# Variants of an antibody Fv against rat sulfhydryl oxidase 1

The target is the ERV/ALR sulfhydryl oxidase domain of rat sulfhydryl oxidase 1.

Target sequence: SEPHFRGFPCSLWVLFHFLTVQAHRYSEAHPQEPADGQEVLQAMRSYVQSFFGCRDCANHFEQMAAASMHQVKSPSNAVLWLWTSHNRVNARLSGALSEDPQFPKVQW

Starting Fv, numbered sequentially along each chain: VH: QITLKESGPTLVKPTQTLTLTCTFSGFSLASLEIASSWIRQPPGKALEWLALIIFNDFKLNNPSLKSRLTVTKDTSKNQVVLTMTNMDPVDTATYYCARGYIGFYFDYWGQGTLVTVSS VL: DIQMTQSPSSLSTSVGDRVTITCRASQGISNNLAWYQQKPGKAPKLLIYEATSLQSGVASRFSGSGSGTDFTFTISSLQPEDVATYFCQQYSDTHTTFGQGTKLEIK

Predicted complex (target, then binder):
């Protein structure tokens, strides 16, 4: 009930990871249809920009996407890019709280 | 005290299947942040990445070997298993398991196990 | 696959000297590069990640620089315990690759 304090809701991350894995499975089943992994990631990026309530989290996700999402060239690369991005979001929330003793280890 | 330990046979005959197990201690393979990889190093040669598996069982094999490799994970035992079919003397190498934390550089490695493939 | 070309293949120098090893990627990899130290009979040890970041517990005499295709690893003042083989690794795409290594020895 407090998604604006914790970044993405867990269910949204589950959906995003499911989508990249399904895009990879589709590309494996259709090897004659070249895919670059961008369609699903671009949809996620647009959704985060438009609808995600935690603006700090959305801005961080956008920064990662602007820096490196263009380097994704395959559906398997997209799965791993999203995994890495999810981990960096989690590490930023954890590191920011743990590295500043003036702020307690609770959400913002 | 994060440790990784490879176990399995050290001598395999050509055409046999190699099965190696990596047992992880000090962290959980269920963690979102962890990728598990297998990497090998032939004597005197460069490291070669073989396969990875992440939290949701997404797997990726080195394409030059992909039909020969199977990687599985058992989070209840905190183990990752590599199976490599149709072994050949050119596959003689030290086999390492390694962990990627957040990214795909490897911050912890097992000690490695030398696997010799010969008649 | 992205090829990593490492130079020199071997290097012999004196304690206290500055050591420089380079890696070149066959295409741009941004900062997705790591450096490892490997002593005989041992697993690699991570020294540098993201091209320039020092891994926890690693001595400050080790450093990395570069981005894109050209990367440099430096030991500012060589110590006897630094005798080892050093490898770079790119992890820009899903098929990570390693350099062939540089064997570092003391004269």
């Amino acid at each position: 009930s407090e998604p604006h304090f914790r970044g993405f809701p867990c269910s949204l991350w589950v959906l995003f990871h499911f989508l990249t894995v399904q895009a990879h499975r589709y590309s494996e089943a259709h090897p004659q249809e070249p895919a670059d992994g961008q369609e699903v990631l671009q949809a996620m990026r647009s959704y985060v920009q438009s609808f995600f309530g935690c603006r700090d989290c959305a801005n961080h996700f956008e920064q990662m996407a602007a820096a490196s999402m263009h380097q994704v060239k395959s559906p398997s690369n997209a799965v791993l890019w999203l995994w890495t991005s999810h981990n960096r979001v989690n590490a930023r929330l954890s590191g920011a709280l743990s590295e500043d003793p003036q702020f307690p280890k609770v959400q913002w | 005290q994060i440790t990784l330990k490879e176990s399995g046979p050290t001598l395999v005959k050509p055409t046999q299947t190699l099965t190696l197990t990596c047992t992880f201690s000090g962290f959980s393979l269920a963690s979102l942040e962890i990728a598990s990889s297998w990497i090998r190093q032939p004597p005197g040669k460069a490291l070669e990445w073989l396969a990875l598996i992440i939290f949701n069982d997404f797997k990726l094999n080195n394409p030059s070997l992909k039909s020969r490799l199977t990687v599985t994970k058992d989070t209840s035992k905190n183990q990752v298993v590599l199976t490599m079919t149709n072994m050949d003397p050119v596959d003689t190498a030290t086999y390492y398991c390694a962990r990627g934390y957040i990214g795909f550089y490897f911050d912890y490695w097992g000690q490695g196990t030398l696997v010799t493939v010969s008649s | 696959d992205i090829q990593m070309t490492q130079s020199p293949s071997s290097l012999s120098t004196s304690v206290g000297d500055r050591v420089t090893i380079t890696c070149r990627a066959s295409q741009g990899i941004s900062n997705n590069l790591a450096w490892y130290q490997q002593k005989p009979g041992k697993a690699p040890k991570l020294l540098i990640y993201e091209a320039t970041s020092l891994q926890s517990g690693v001595a400050s005499r080790f450093s990395g620089s570069g981005s894109g295709t050209d990367f440099t690893f430096t030991i500012s003042s060589l110590q006897p315990e630094d005798v080892a083989t050093y490898f770079c690794q790119q992890y820009s795409d899903t098929h990570t690759t390693f350099g062939q290594g540089t064997k570092l020895e003391i004269k």

All structures and outcomes here are computed predictions, with no experimental confirmation.

## Heavy-chain F to L at position 104

The variant with heavy-chain F to L at position 104 is predicted to bind more strongly than the start. Leucine lies against target L80 and W83, just as phenylalanine does, so the contacts alone don't explain the gain. Perhaps the smaller side chain fits this helical surface more easily. The replacement is carried forward.

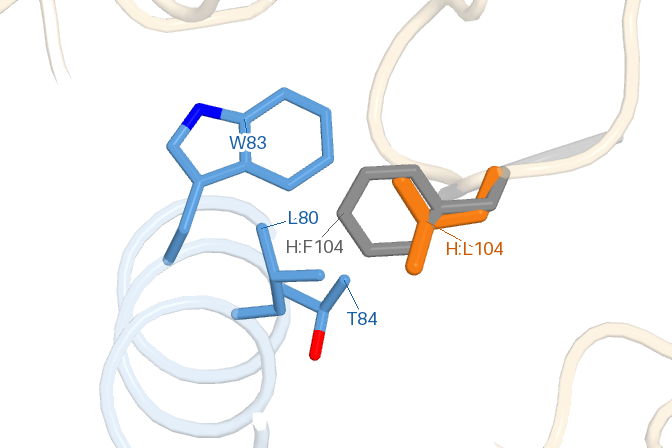
Heavy-chain F to L at position 104, with the old side chain gray, the new one orange, and target L80, W83 and T84 blue. These views use one predicted model apiece and draw its polar contacts as dashes; a bond that most other predictions lack is treated as absent in the text.

## Light-chain S to H at position 30

Light-chain S to H at position 30 leaves predicted binding essentially unaltered. Serine only grazes target Q71, whereas histidine rests against it and forms a hydrogen bond. That bond may do little more than replace one to water. Serine stays.

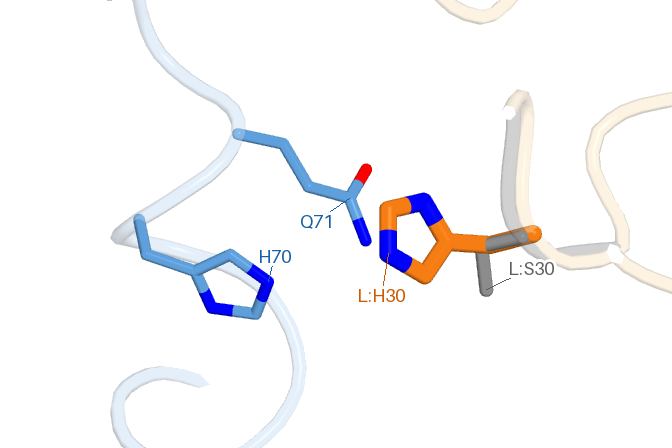
Light-chain S to H at position 30, beside target H70 and Q71.

## Light-chain T to L at position 94

Light-chain T to L at position 94 is a loss for predicted binding. Threonine touches target S76 and N77; leucine keeps N77 but trades S76 for L80, while heavy-chain L104 loses its own contact with target L80. The larger side chain may crowd this part of the interface, and it is not kept.

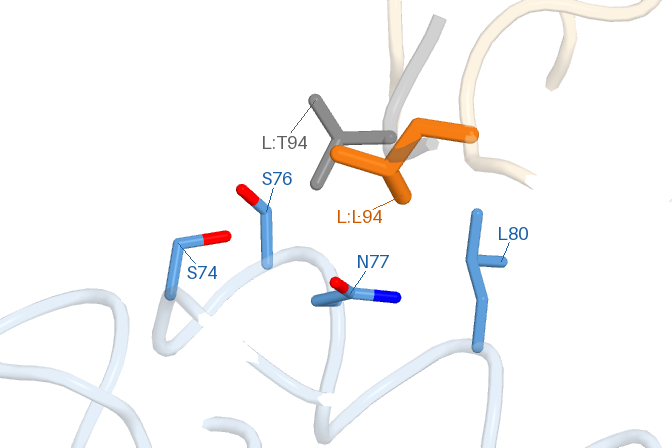
Light-chain T to L at position 94, with target S76, N77 and L80.

## Heavy-chain S to Y at position 31, L to T at 32 and I to Y at 102

Together, heavy-chain S to Y at position 31, L to T at 32 and I to Y at 102 register as roughly neutral for predicted affinity. Position 31 lets go of target V106, and T32 keeps the backbone hydrogen bond to target W83 but loses H86 and N87. Meanwhile Y102 adds a backbone bond to target N87 and reaches N90 and A91. These changes may cancel, and none is retained.

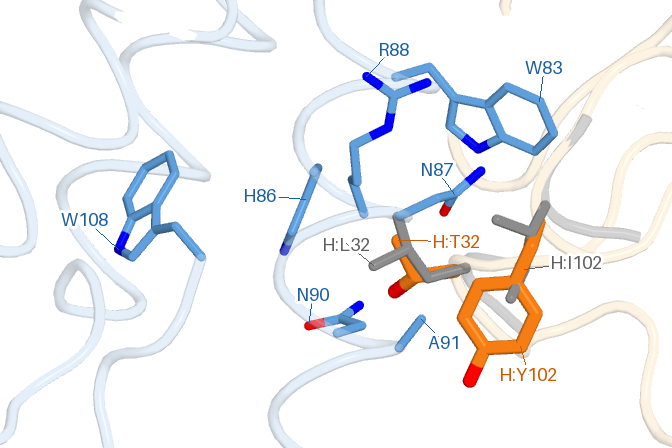
Heavy-chain L to T at position 32 and I to Y at 102, with target W83, H86, N87, N90 and A91.

## Heavy-chain A to S at position 30, L to V at 32 and A to G at 35

Carrying heavy-chain A to S at position 30, L to V at 32 and A to G at 35, the modelled complex appears less stable than with the best design so far. In CDR-H1, S30 only brushes target Q107, V32 exchanges target H86 and N87 for Q107 and W108, and G35 lacks the methyl that meets target W83. The salt bridge from light-chain E50 to target R88 also disappears. No single replacement can be blamed, and all are dropped.

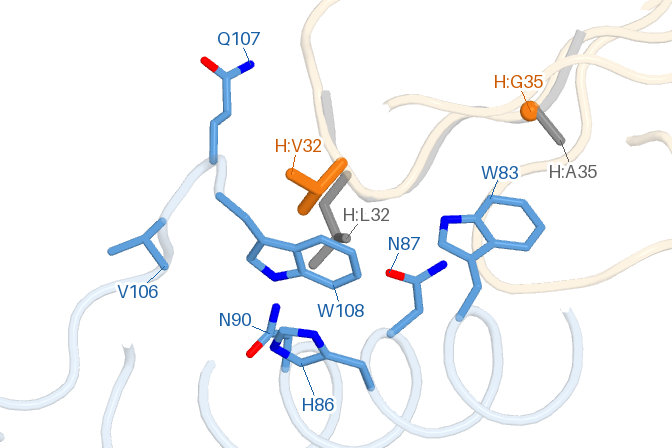
Heavy-chain L to V at position 32 and A to G at 35, with target W83, H86, N87, Q107 and W108.

## Heavy-chain F to V at position 58 and G to F at 103, light-chain T to H at 94

The variant combining heavy-chain F to V at position 58 and G to F at 103 with light-chain T to H at 94 is predicted to bind far less strongly. In CDR-H2, F58 spans target V21, H24, S76, V79 and L80, of which valine retains only V79 and L80. Heavy-chain F103 reaches target R88 and P104, light-chain H94 hydrogen-bonds to target N77, and the Fv shifts. Both the lost ring and the added bulk could contribute. The set is discarded.

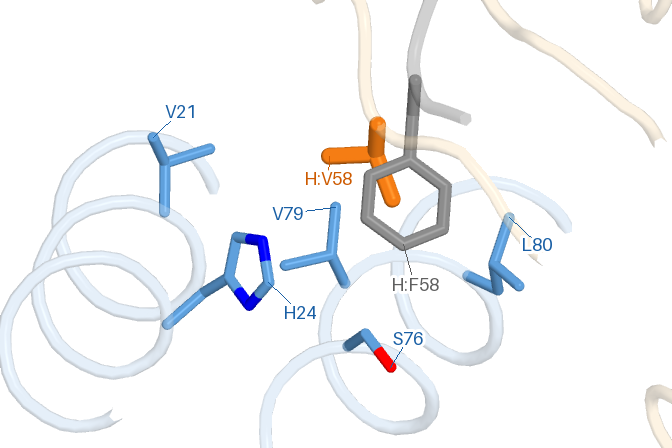
Heavy-chain F to V at position 58, with target V21, H24, S76, V79 and L80.

## Heavy-chain F to T at position 58

Heavy-chain F to T at position 58, on its own, produces weaker predicted binding. Threonine touches target S76 and L80 but loses V21, H24 and V79, and the Fv again moves. A short, polar side chain seems unable to bridge these helices as the ring does, so phenylalanine stays.

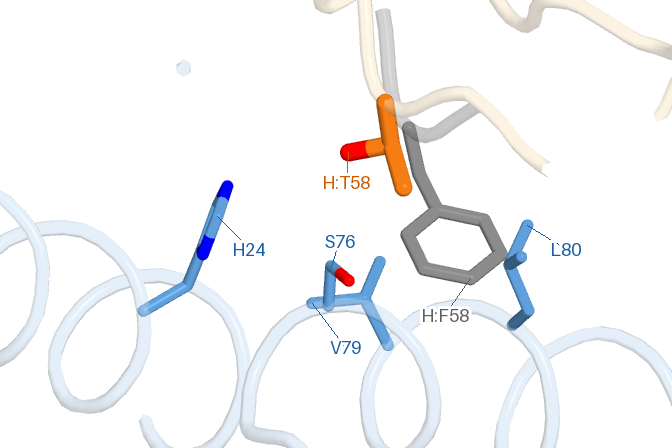
Heavy-chain F to T at position 58, with the old binder laid onto the new pose near target H24, S76, V79 and L80.

## Heavy-chain G to M at position 100

Heavy-chain G to M at position 100 is a gain for predicted binding. This CDR-H3 glycine scarcely reaches target W83, whereas methionine settles against it, plausibly filling a gap beside the indole with a flexible, nonpolar side chain. The backbone hydrogen bond to target N87 passes from heavy-chain L32 to I102, and heavy-chain L104 picks up target T84. M100 joins L104 in the best design so far.

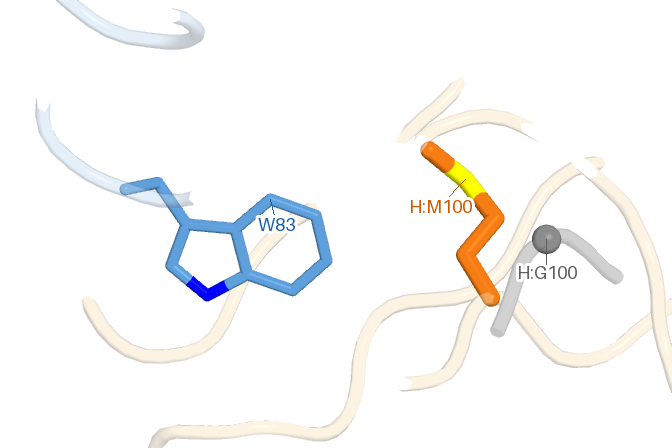
Heavy-chain G to M at position 100, beside target W83.

## Heavy-chain F to H at position 55

Heavy-chain F to H at position 55 comes up as making little difference to predicted affinity. Phenylalanine contacts target H17 and W83, while histidine merely skims target V21. The Fv repositions, and heavy-chain E33 gains hydrogen bonds to target N87 and N90, which may compensate. F55 is retained.

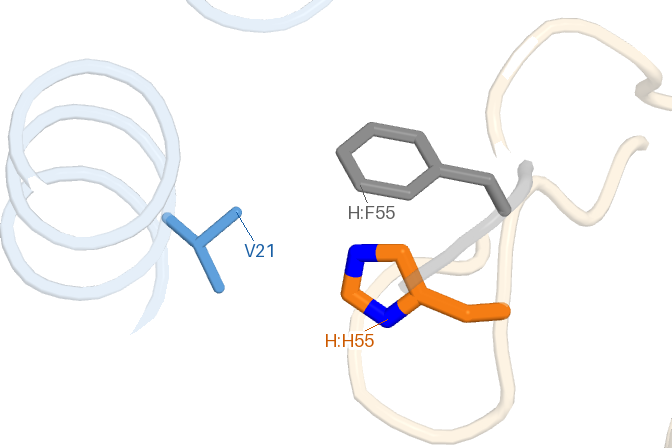
Heavy-chain F to H at position 55, with the old binder laid onto the new pose near target V21.

## Heavy-chain A to L at position 35, I to V at 54 and Y to V at 101

With heavy-chain A to L at position 35, I to V at 54 and Y to V at 101, the computed complex looks less stable than with the best design so far. All the new side chains touch target W83, but position 54 loses target L80 and position 101 loses target P104. The pose changes, and heavy-chain L32 gives up its backbone bond to target W83. Crowding around that tryptophan is a possible cause, though the effects can't be separated. None is kept.

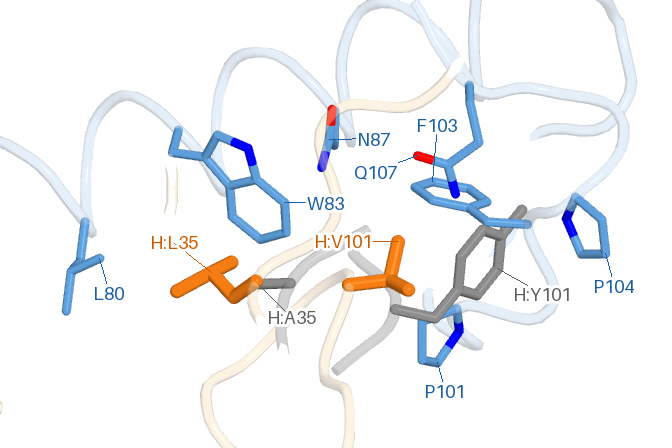
Heavy-chain Y to V at position 101 and A to L at 35, with target L80, W83, N87, F103 and P104.

## Light-chain S to H at position 30, alongside heavy-chain M100

The variant with light-chain S to H at position 30, now in the presence of heavy-chain M100, is expected to bind about as strongly as the best design so far. Histidine again turns a glancing contact with target Q71 into a hydrogen bond, while heavy-chain I102 loses its bond to target N87. The closer contact brings no net benefit in either background, and serine remains.

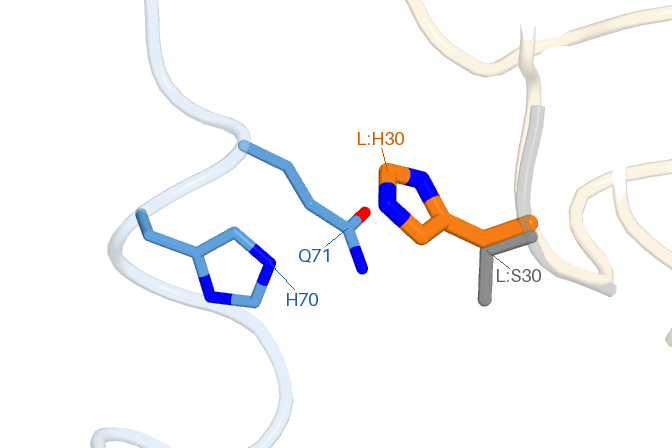
Light-chain S to H at position 30, with target H70 and Q71.

## Heavy-chain L to P at position 32 and I to G at 102, light-chain T to A at 94

Heavy-chain L to P at position 32 and I to G at 102, with light-chain T to A at 94, produce slightly tighter predicted binding. P32 keeps the backbone bond to target W83 and swaps H86 for W108. G102 sheds its packing against target N87 but keeps the backbone bond. A94 retains target S76 and releases N77 and L80. Trimming these side chains may ease the fit, but the small gain belongs to the group, and all three are carried forward.

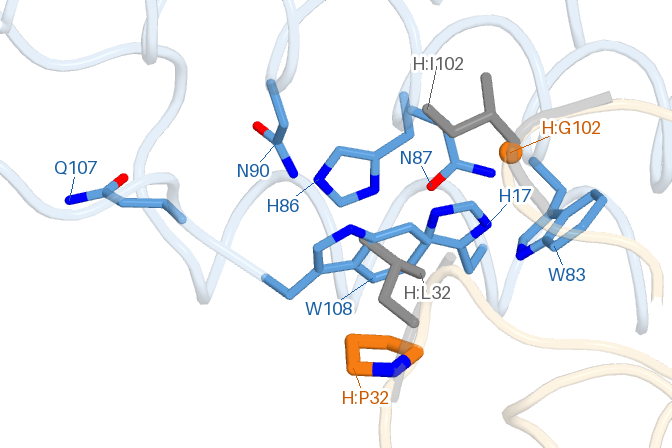
Heavy-chain L to P at position 32 and I to G at 102, with target W83, H86, N87 and W108.

## Heavy-chain E to K at position 33

Heavy-chain E to K at position 33 is predicted to be binding-neutral. Glutamate only brushes target W83, N87 and W108, and lysine leans on N87. Tolerance of a charge reversal suggests that charge matters little here. Glutamate stays.

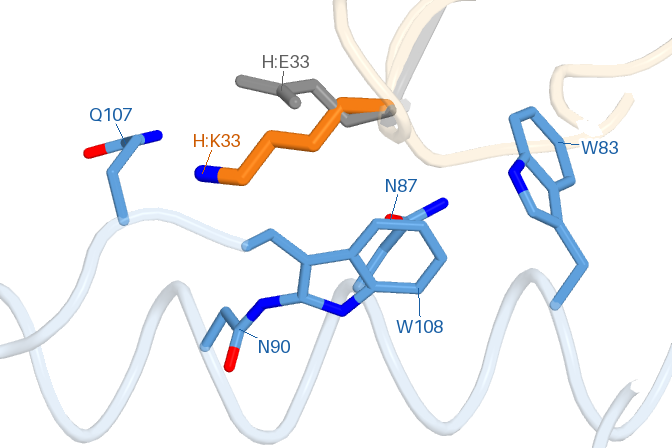
Heavy-chain E to K at position 33, with target W83, N87 and W108.

## Heavy-chain F to I at position 58

Heavy-chain F to I at position 58 registers as a predicted loss of affinity. Isoleucine keeps target V21 but loses H24, S76, V79 and L80. Hydrophobicity alone seems insufficient: like valine and threonine, this branched side chain lacks the ring's reach and flat face. F58 is kept.

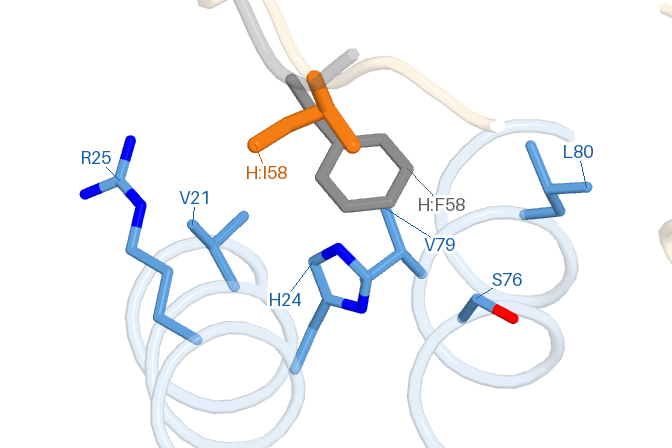
Heavy-chain F to I at position 58, with target V21, H24, S76, V79 and L80.

## Heavy-chain A to G at position 35, I to L at 54 and F to G at 55

Carrying heavy-chain A to G at position 35, I to L at 54 and F to G at 55, the modelled complex appears less stable than with the best design so far. G35 hardly meets target W83, L54 holds W83 but loses target L80, and G55 gives up target H17, W83 and W108. Thinner nonpolar cover around W83 is a likely cause, although no replacement is isolated. The set is dropped.

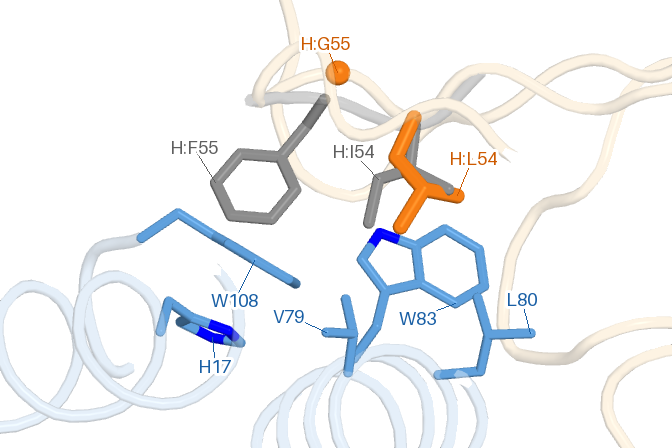
Heavy-chain I to L at position 54 and F to G at 55, with target H17, L80, W83 and W108.

## Heavy-chain G to N at position 102

The variant with heavy-chain G to N at position 102 is predicted to bind about as strongly as the best design so far. Asparagine adds packing against target N87 and preserves the backbone hydrogen bond, suggesting that the side chain contributes little here. Glycine remains.

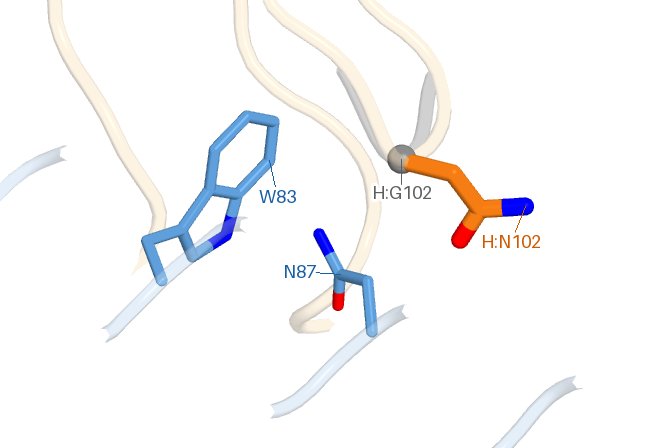
Heavy-chain G to N at position 102, with target W83 and N87.

## Light-chain A to S at position 94

Light-chain A to S at position 94 produces no clear change in predicted binding. Serine keeps alanine's contact with target S76 and adds a hydrogen bond to it. Given the leucine result, small size probably matters more here than a hydroxyl. Alanine stays.

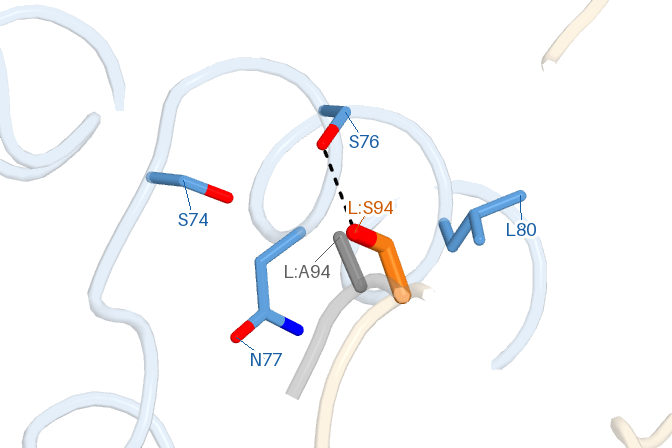
Light-chain A to S at position 94, with target S76, N77 and L80.

## The best design and what the target favors

The best design overall carries heavy-chain L to P at position 32, G to M at 100, I to G at 102 and F to L at 104, plus light-chain T to A at 94. Its predicted binding is far better than that of the start, and its interface is modelled with confidence.

Final sequence: VH: QITLKESGPTLVKPTQTLTLTCTFSGFSLASPEIASSWIRQPPGKALEWLALIIFNDFKLNNPSLKSRLTVTKDTSKNQVVLTMTNMDPVDTATYYCARMYGGLYFDYWGQGTLVTVSS VL: DIQMTQSPSSLSTSVGDRVTITCRASQGISNNLAWYQQKPGKAPKLLIYEATSLQSGVASRFSGSGSGTDFTFTISSLQPEDVATYFCQQYSDAHTTFGQGTKLEIK

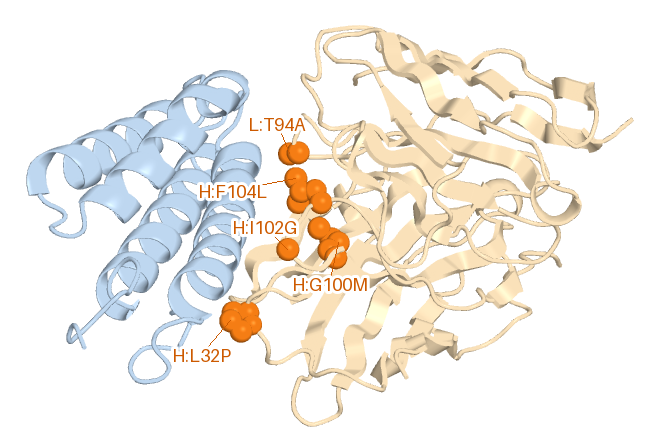
The whole final complex, with the target pale blue, the binder pale orange and side chains that differ from the start as orange spheres.

The predictions favor a close nonpolar fit around target L80 and W83. Heavy-chain M100 and L104 each help as single replacements, and heavy-chain A35, L52, I54 and F55 complete the patch, though histidine is tolerated at 55. Heavy-chain position 58 does best with phenylalanine, whose ring stretches from target V21 and H24 across to S76, V79 and L80.

Around this core, heavy-chain positions 32 and 102 hydrogen-bond through their backbones to target W83 and N87, and compact residues suffice. Light-chain position 94 suits alanine or serine beside target S76. The final model also has salt bridges from light-chain E50 to target R88 and from heavy-chain K66 to target E28, although no variant tests them directly.

The predictions argue against short branched residues at heavy-chain 58, bulk at light-chain 94 and, on the evidence of combined replacements, stripping or crowding the side chains around target W83. Extra hydrogen bonds to target Q71 or S76 bring no clear predicted gain, so the fit of the nonpolar core comes first.